# Recognizing the strands of a GCN5-related N-acetyltransferase

An exposed β-strand poses a double problem for a binding partner. Its backbone offers hydrogen bonds only in particular directions, while its side chains present a mixture of greasy and charged surfaces that must be accommodated at the same time. The site considered here, on a GCN5-related N-acetyltransferase from Photobacterium leiognathi, combined several strands with neighboring helices and loops. Its partner was a 63-residue minibinder. All structures and binding outcomes described here were predicted, not measured.

Target sequence: MIKECEAMVSRPYLLCFKSDDSKYVVKGYYTLGSHSLEKVELRGNTKRNCPYKSAPAIIIGKLAVCESVQGQKLGMRLLSHAIKTSHAASKAVGVYALVLHARKGTESFYEQAGWIRGKFDDSLFIYPLKQYENEMKKLYLSRL

Starting binder sequence: DESYREESIFNVEEEKKKDFRVSAYEKDGYLIVKLRVRKKGGKEWTEQKAKLKYLFSSPYDYV

Predicted complex (target, then binder):
Amino acid sequence: MIKECEAMVSRPYLLCFKSDDSKYVVKGYYTLGSHSLEKVELRGNTKRNCPYKSAPAIIIGKLAVCESVQGQKLGMRLLSHAIKTSHAASKAVGVYALVLHARKGTESFYEQAGWIRGKFDDSLFIYPLKQYENEMKKLYLSRL
Amino acid sequence: DESYREESIFNVEEEKKKDFRVSAYEKDGYLIVKLRVRKKGGKEWTEQKAKLKYLFSSPYDYV
């Protein structure tokens, strides 16, 4: 068991393919933990609407996927799941945004996926949970 | 082929029908994940390891 999970500082999530009744193949992994997001990293309305100097956030820890071409799609699924999970958690406790620190060379991926780059920390990427709600509302209305 | 397998994303502590134990550690720049599974109340664990890459190295193709 990971020491972080035992101390209640992170929650691991597994993406698995189940090949039969009890055989699981791990294809992806991420963790969620609590984090403090500095308001100065934000821009525009997201900054203006932030009421705290240090806002409550959820951080994605160790995000990893299999190396196959399928792994790129699985990475997007894990990110989507993390956003949905963090949004659900924000209904029980205050959470302003989901954040992560991107590995060098992956920054454009997160920008193209709609994440906001931190103003001062070049590795920091921010997904405001209000943005998720707005995107879900747009998706719902487009299907009517 | 993996296209026929059931896919799920879950937290192991939320699963009711099976026992899961997960550990993860970094080796040579990869994340090594160990997963052990047994039926709830069972005696025998099955174990596997997965070698995972942190984030995609190329975001250009996310097919």

In the starting model, the binder's first strand made backbone hydrogen bonds with target Leu14, Cys16 and Lys18, and its fourth strand did the same with target Leu63 and Val65. The middle strands covered target Leu14, Tyr24, Val26 and Tyr29. Each mutant carried substitutions in the binder and was compared with the incumbent, the best design up to that point.

## 1. Tyr30His

Binder Tyr30, in the third strand, lay against target Glu67 and hydrogen-bonded to it. With histidine in its place, computed binding was essentially unchanged, and the starting design remained the incumbent. His30 kept the hydrogen bond but not the packing, suggesting that the tyrosine ring added little.

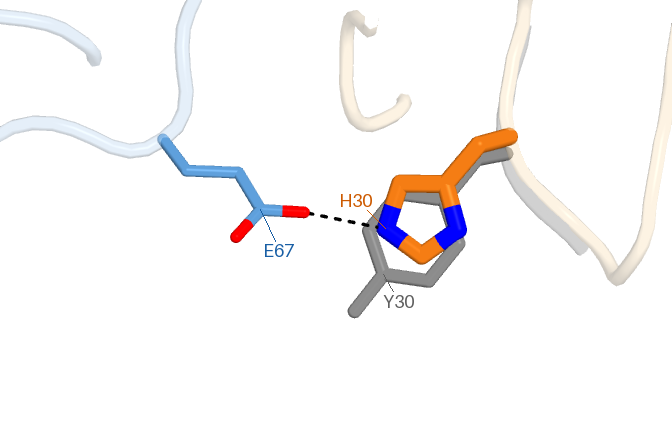
Tyr30His beside target Glu67, with the old side chain in gray, the new one in orange and the target in blue. Only one of the repeated predictions is pictured each time, with dashes for its possible hydrogen bonds; the discussion ignores those that don't recur across predictions.

## 2. Glu2Trp/Phe20Asp

This mutant replaced binder Glu2, a loop residue with no persistent target contact, and second-strand Phe20, which touched target Tyr24. It ran level with the incumbent in silico. Neither new residue held a contact, and the binder shifted, its Glu26 forming a salt bridge with target Lys62. Gains and losses may have cancelled.

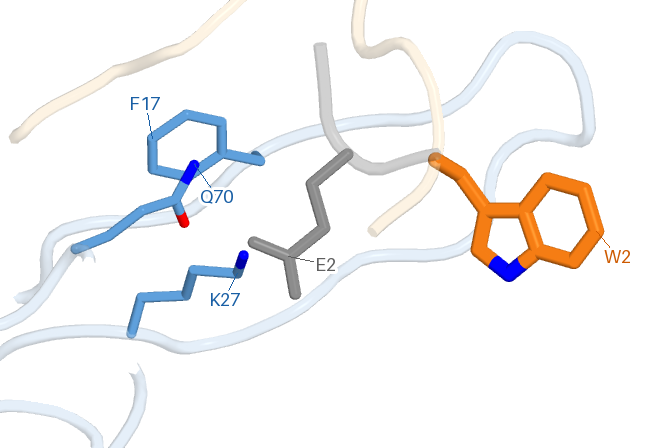
Glu2Trp, shown with target Phe17, Lys27 and Gln70.

## 3. Asn11Phe

In the loop after the first strand, binder Asn11 hydrogen-bonded to the backbone of target Pro12 and touched Tyr13. Phenylalanine left computed binding about where it was. Its ring reached target Leu14, Leu15, Leu78 and His81, but the strand pairing slipped and binder Glu7 lost its salt bridge to target Arg77, perhaps offsetting the new hydrophobic contact.

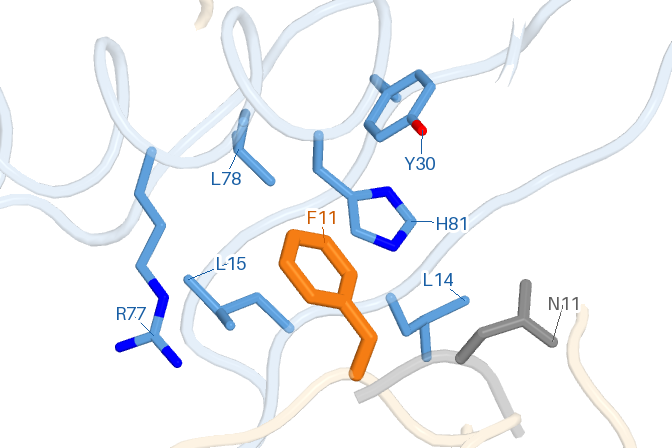
Asn11Phe with target Leu14, Leu15, Leu78 and His81, the old binder superposed on the new pose.

## 4. Phe10Tyr

Binder Phe10 paired with the backbone of target Leu14 and rested its ring on target Cys16 and Tyr24. Adding a hydroxyl made no appreciable difference in silico. Tyr10 retained all of these first-strand interactions, and the extra polar group apparently found no useful partner.

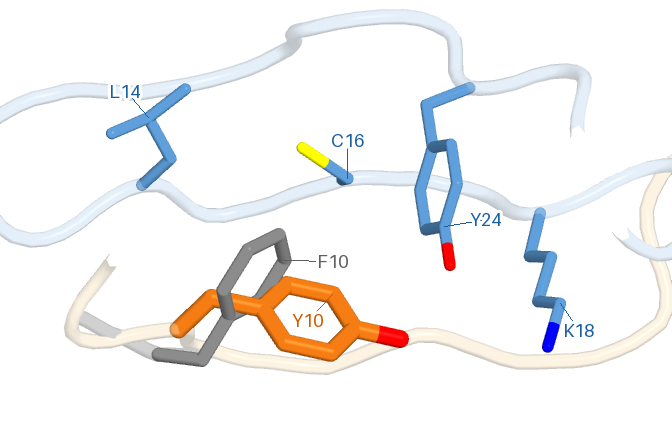
Phe10Tyr among target Leu14, Cys16, Lys18 and Tyr24.

## 5. Leu55Gln/Phe56Asn

Two hydrophobic fourth-strand residues became amides. Binder Leu55 had met target Leu63 through backbone pairing and packing, while Phe56 had touched target Gln72 and Gly75. Computed binding held steady. Gln55 preserved the pairing, and Asn56 hydrogen-bonded to the backbone of target Ile60 and Leu63, so polar interactions may have compensated for lost hydrophobic surface.

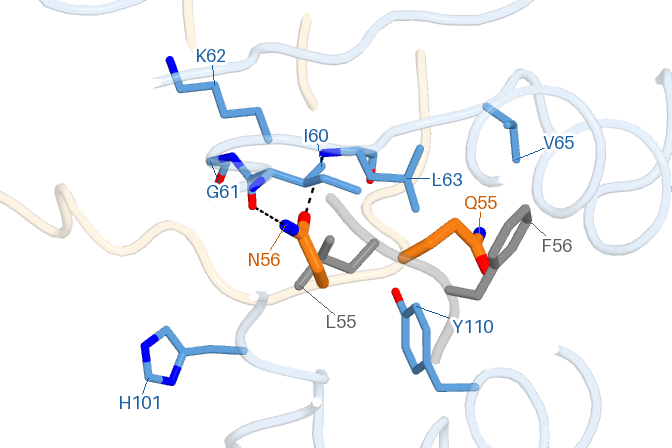
Leu55Gln/Phe56Asn with target Ile60, Lys62, Leu63, Val65 and Tyr110, the old binder superposed on the new pose.

## 6. Ser8Trp

Ser8, in the binder's first strand, engaged target Cys16 through its backbone alone. The tryptophan mutant roughly matched the incumbent in silico. The pairing survived and the indole reached target Lys18 and Tyr24, an example of added contact bringing no predicted benefit.

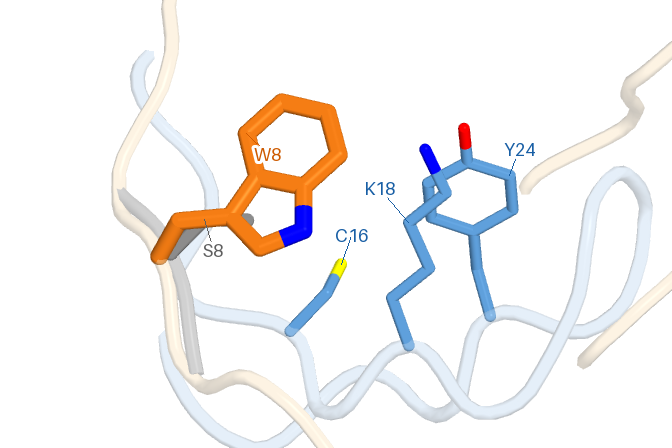
Ser8Trp beside target Cys16, Lys18 and Tyr24.

## 7. Glu13Arg

This substitution reversed the charge of binder Glu13, a loop residue salt-bridged to target Arg11. Computed binding hardly moved, even though two positive side chains now lay close together. Water may have screened the charges here, making both attraction and repulsion unimportant.

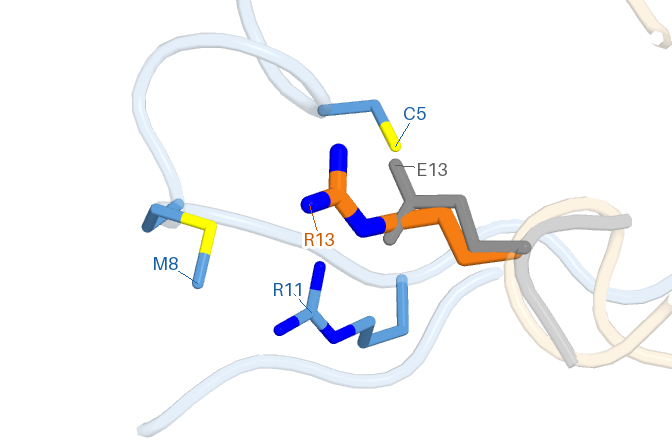
Glu13Arg near target Cys5, Met8 and Arg11.

## 8. Phe10Leu

Leucine replaced the ring of binder Phe10, which lay against target Cys16 and Tyr24. The result in silico was a tie, leaving the starting design in place. Leu10 reached the same residues and kept the backbone bond to target Leu14, so aromaticity seemed unnecessary at this position.

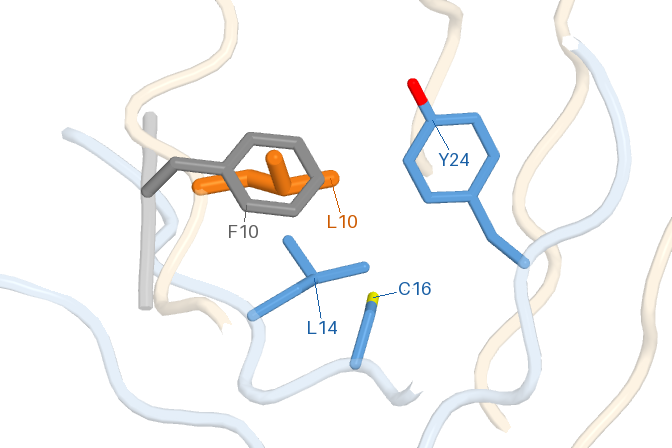
Phe10Leu with target Leu14, Cys16 and Tyr24.

## 9. Tyr30Arg

Binder Tyr30, the neutral hydrogen-bonding partner of target Glu67, was changed to arginine. Computed binding went up, and this mutant became the incumbent. Arg30 formed a salt bridge with Glu67, an attraction that neither tyrosine nor histidine had supplied and a plausible source of the gain. The binder also shifted, its Val12 pairing with the backbone of target Pro12, so the benefit may not have been wholly local.

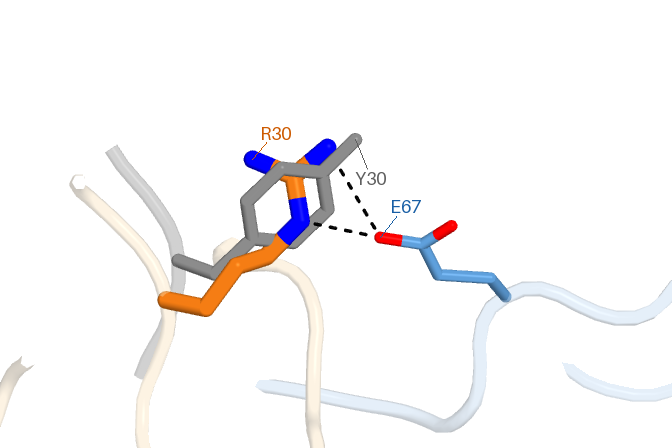
Tyr30Arg beside target Glu67.

## 10. Leu52Lys

Lysine was substituted for binder Leu52, a fourth-strand residue nestled among target Lys27, Gly28, Ala64, Val65 and Cys66. The mutant underperformed severely in silico. Its position on the target could not be predicted reliably, so no new contacts could be assigned. A charged amine would probably be costly to bury in this largely nonpolar recess.

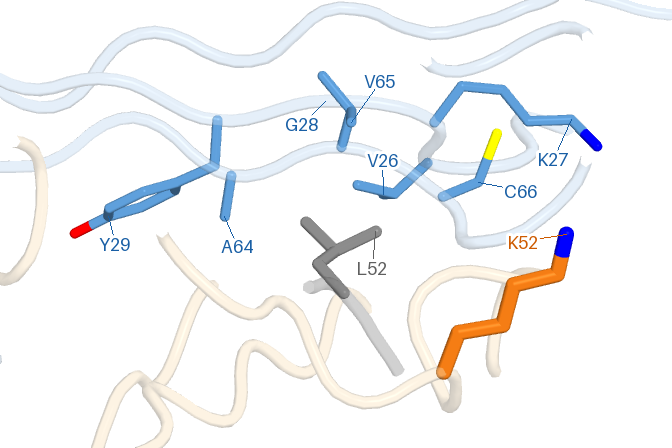
Leu52Lys overlaid on the earlier design's pose, with target Val26 to Tyr29 and Ala64 to Cys66.

## 11. Leu31Tyr

In the third strand, binder Leu31 touched target Tyr29 and Ala64. Computed binding went down sharply when it became tyrosine. The new ring hydrogen-bonded to target Tyr29 and reached Lys62, but no longer met Ala64. A larger, more polar side chain likely spoiled a close fit that the hydrogen bond could not replace.

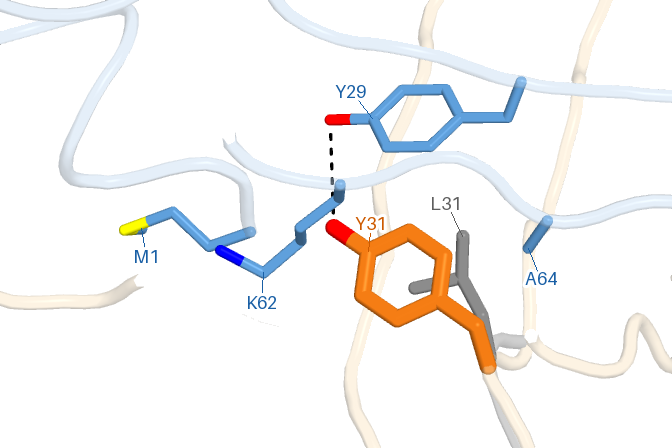
Leu31Tyr among target Met1, Tyr29, Lys62 and Ala64.

## 12. Ser3Arg

Ser3, in the binder's N-terminal loop, only grazed target Ser19. Arginine was neutral in silico, and the Tyr30Arg design stayed the incumbent. The longer side chain made equally marginal contact, consistent with a position at the fringe of the interface.

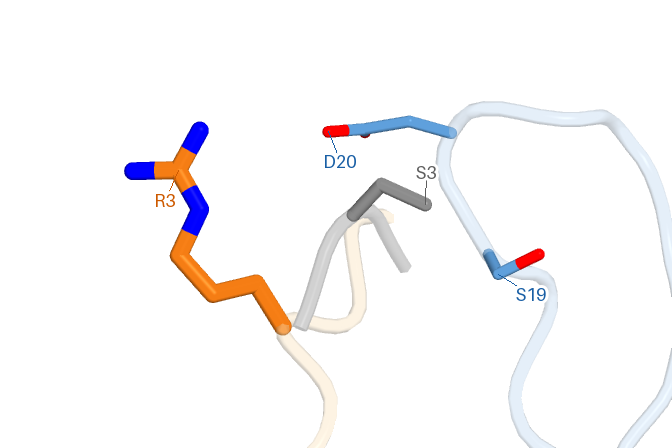
Ser3Arg near target Ser19 and Asp20.

## 13. Leu52Ile/Tyr60Met

Binder Leu52, lodged between the target's Lys27–Gly28 and Ala64–Cys66 segments, became its isomer. Loop residue Tyr60, which brushed target Gly61 and Lys62, became methionine. The pair underperformed by a wide margin in silico.

Ile52 lost touch with target Lys27 and Cys66, Met60 met target Ile59, and binder Leu55 lost its backbone pairing with target Leu63. Branching close to the backbone at position 52 may have displaced the strand, although neither substitution was tested alone.

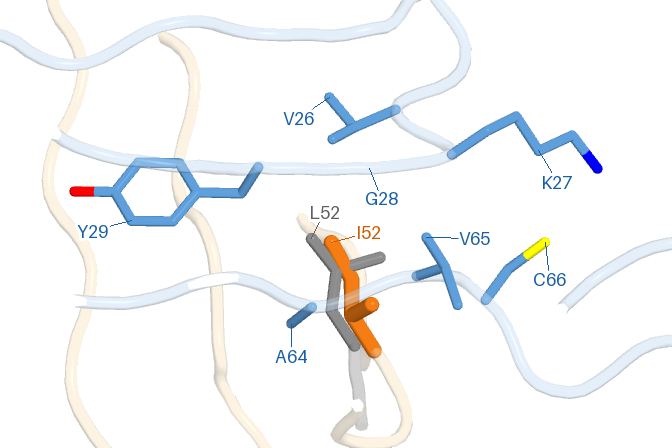
Leu52Ile with target Val26 to Tyr29 and Ala64 to Cys66.

## 14. Tyr54Trp

Binder Tyr54, in the fourth strand, lay against target Lys62 and Ala64 and made a backbone hydrogen bond to target Arg103. With tryptophan there, computed binding went down. The indole touched all three residues, but backbone pairing was lost between binder Phe56 and target Leu63, and between binder Val12 and target Pro12. Accommodating the larger ring may have pulled these segments apart.

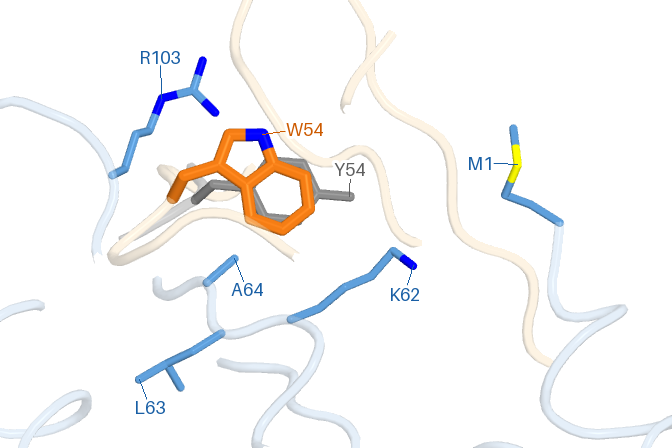
Tyr54Trp beside target Lys62, Leu63, Ala64 and Arg103.

## 15. Tyr4Trp/Asn11Pro

Two binder loop residues changed together: Tyr4, which touched target Phe17, and Asn11, which touched target Tyr13. The mutant was on a par with the incumbent in silico and was not retained. Trp4 made no lasting contact while Pro11 stayed against Tyr13, suggesting that neither original side chain was essential.

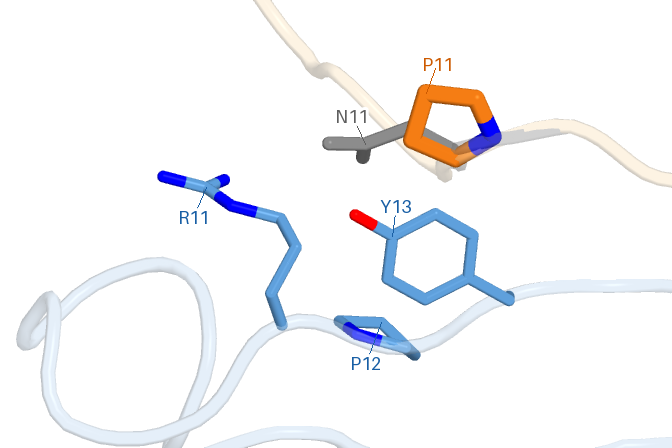
Asn11Pro with target Arg11, Pro12 and Tyr13.

## 16. Tyr54Ile

Isoleucine replaced binder Tyr54, removing the ring that rested on target Lys62 and Ala64. This mutant outperformed the incumbent in silico and succeeded it, carrying Arg30 forward. Ile54 kept only the backbone hydrogen bond to target Arg103, while binder Leu31 gained contact with target Lys62. The contacts alone did not explain the gain, though a compact, strand-favoring residue may have let its neighbors settle more comfortably.

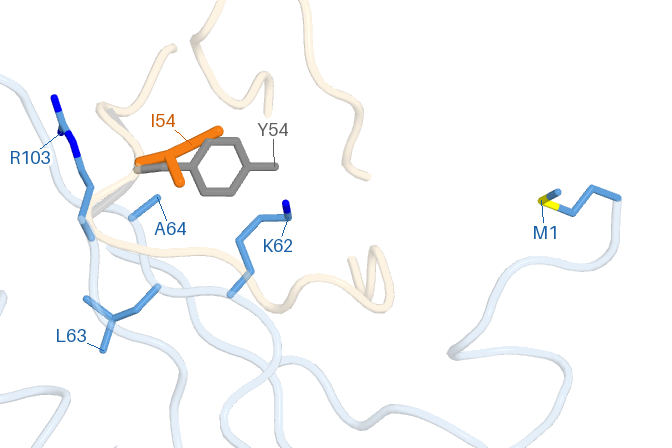
Tyr54Ile with target Lys62, Leu63, Ala64 and Arg103.

## 17. Glu6Leu/Ile54Lys

Both binder residues replaced here made backbone hydrogen bonds, first-strand Glu6 with target Lys18 and Ile54 with target Arg103. Computed binding went down, and the incumbent stood. Both bonds persisted, but Lys54 now lay against Arg103, and target Lys62 lost its contacts with binder Glu26 and Leu31. A positive charge near two basic target residues was a plausible liability, though its effect could not be separated from that of Glu6Leu.

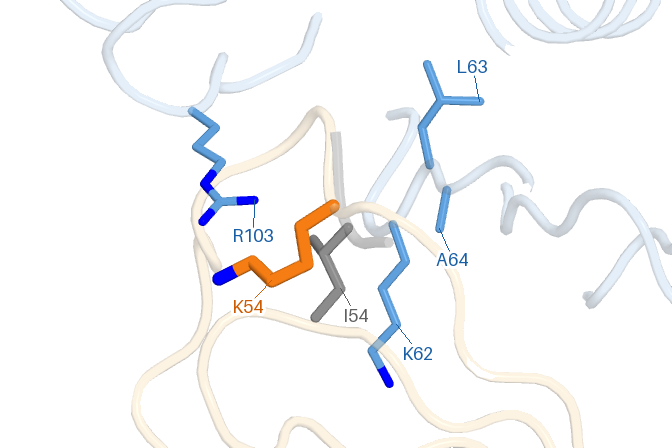
Ile54Lys near target Lys62, Leu63, Ala64 and Arg103.

## 18. Val12Pro/Phe56Ala

Proline replaced binder Val12, a loop residue touching target Leu14, and alanine replaced binder Phe56. In the incumbent, Phe56 paired with the backbone of target Leu63 and sat among target Ile60, Leu63, Leu79, Leu100 and Tyr110. Computed binding went up, and both substitutions were kept.

Binder Pro12 touched target Pro12 and Leu14, while Ala56 retained the backbone pairing and the contact with target Leu100. Binder Glu26 switched its salt bridge from target Lys62 to Arg103. Proline may have stiffened the loop, and alanine may have eased the fourth strand's approach, but neither could be credited alone.

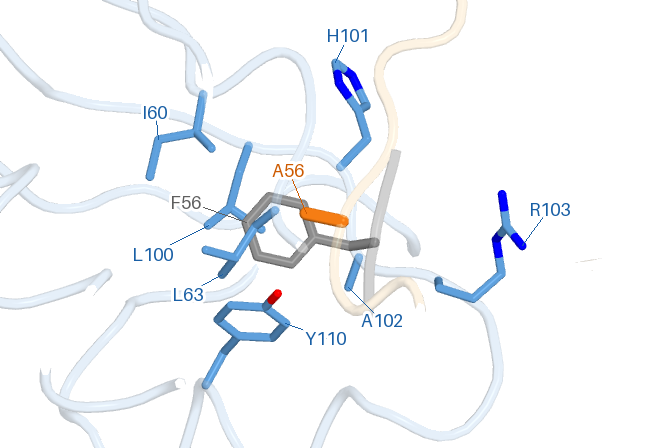
Phe56Ala among target Ile60, Leu63, Leu100 and Tyr110.

## The resulting design and the target's preferences

The best design overall was mutant 18, which carried Val12Pro/Tyr30Arg/Tyr54Ile/Phe56Ala. It far outperformed the starting binder in silico, and its interface was predicted with confidence.

Final binder sequence: DESYREESIFNPEEEKKKDFRVSAYEKDGRLIVKLRVRKKGGKEWTEQKAKLKILASSPYDYV

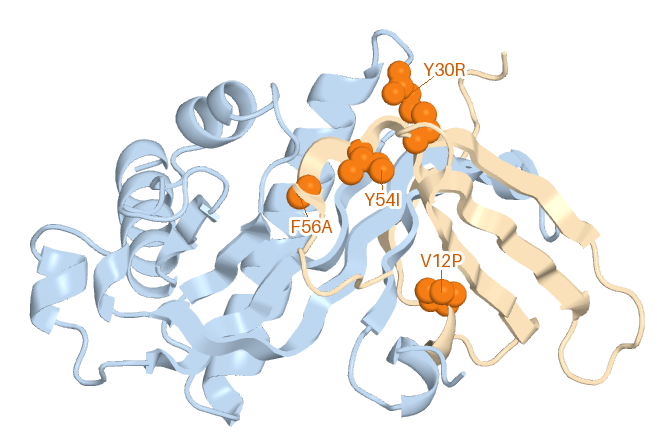
The final complex, with the target in pale blue, the binder in pale orange and side chains that differ from the start as orange spheres.

The predictions favored backbone pairing along two binder segments: positions 6, 8 and 10 against target Lys18, Cys16 and Leu14, and positions 53 to 58 against the target's Gly61–Val65 and His101–Arg103 stretches. Between these segments, they favored leucine at binder position 31, against target Tyr29 and Ala64, and at 52, against target Gly28 and Ala64–Cys66. Arginine was preferred at binder position 30, opposite target Glu67, and isoleucine was preferred to the aromatic residues tried at 54. Proline at 12 and alanine at 56 were favored as a pair, whereas the side chains tried at 3, 8, 10, 11 and 13 mattered little.

The clearest things to avoid in the binder were lysine at 52, tyrosine at 31 and tryptophan at 54, along with the combinations Leu52Ile/Tyr60Met and Glu6Leu/Ile54Lys. Overall, the models favored close aliphatic fit, intact strand pairing and a well-placed complementary charge over added bulk.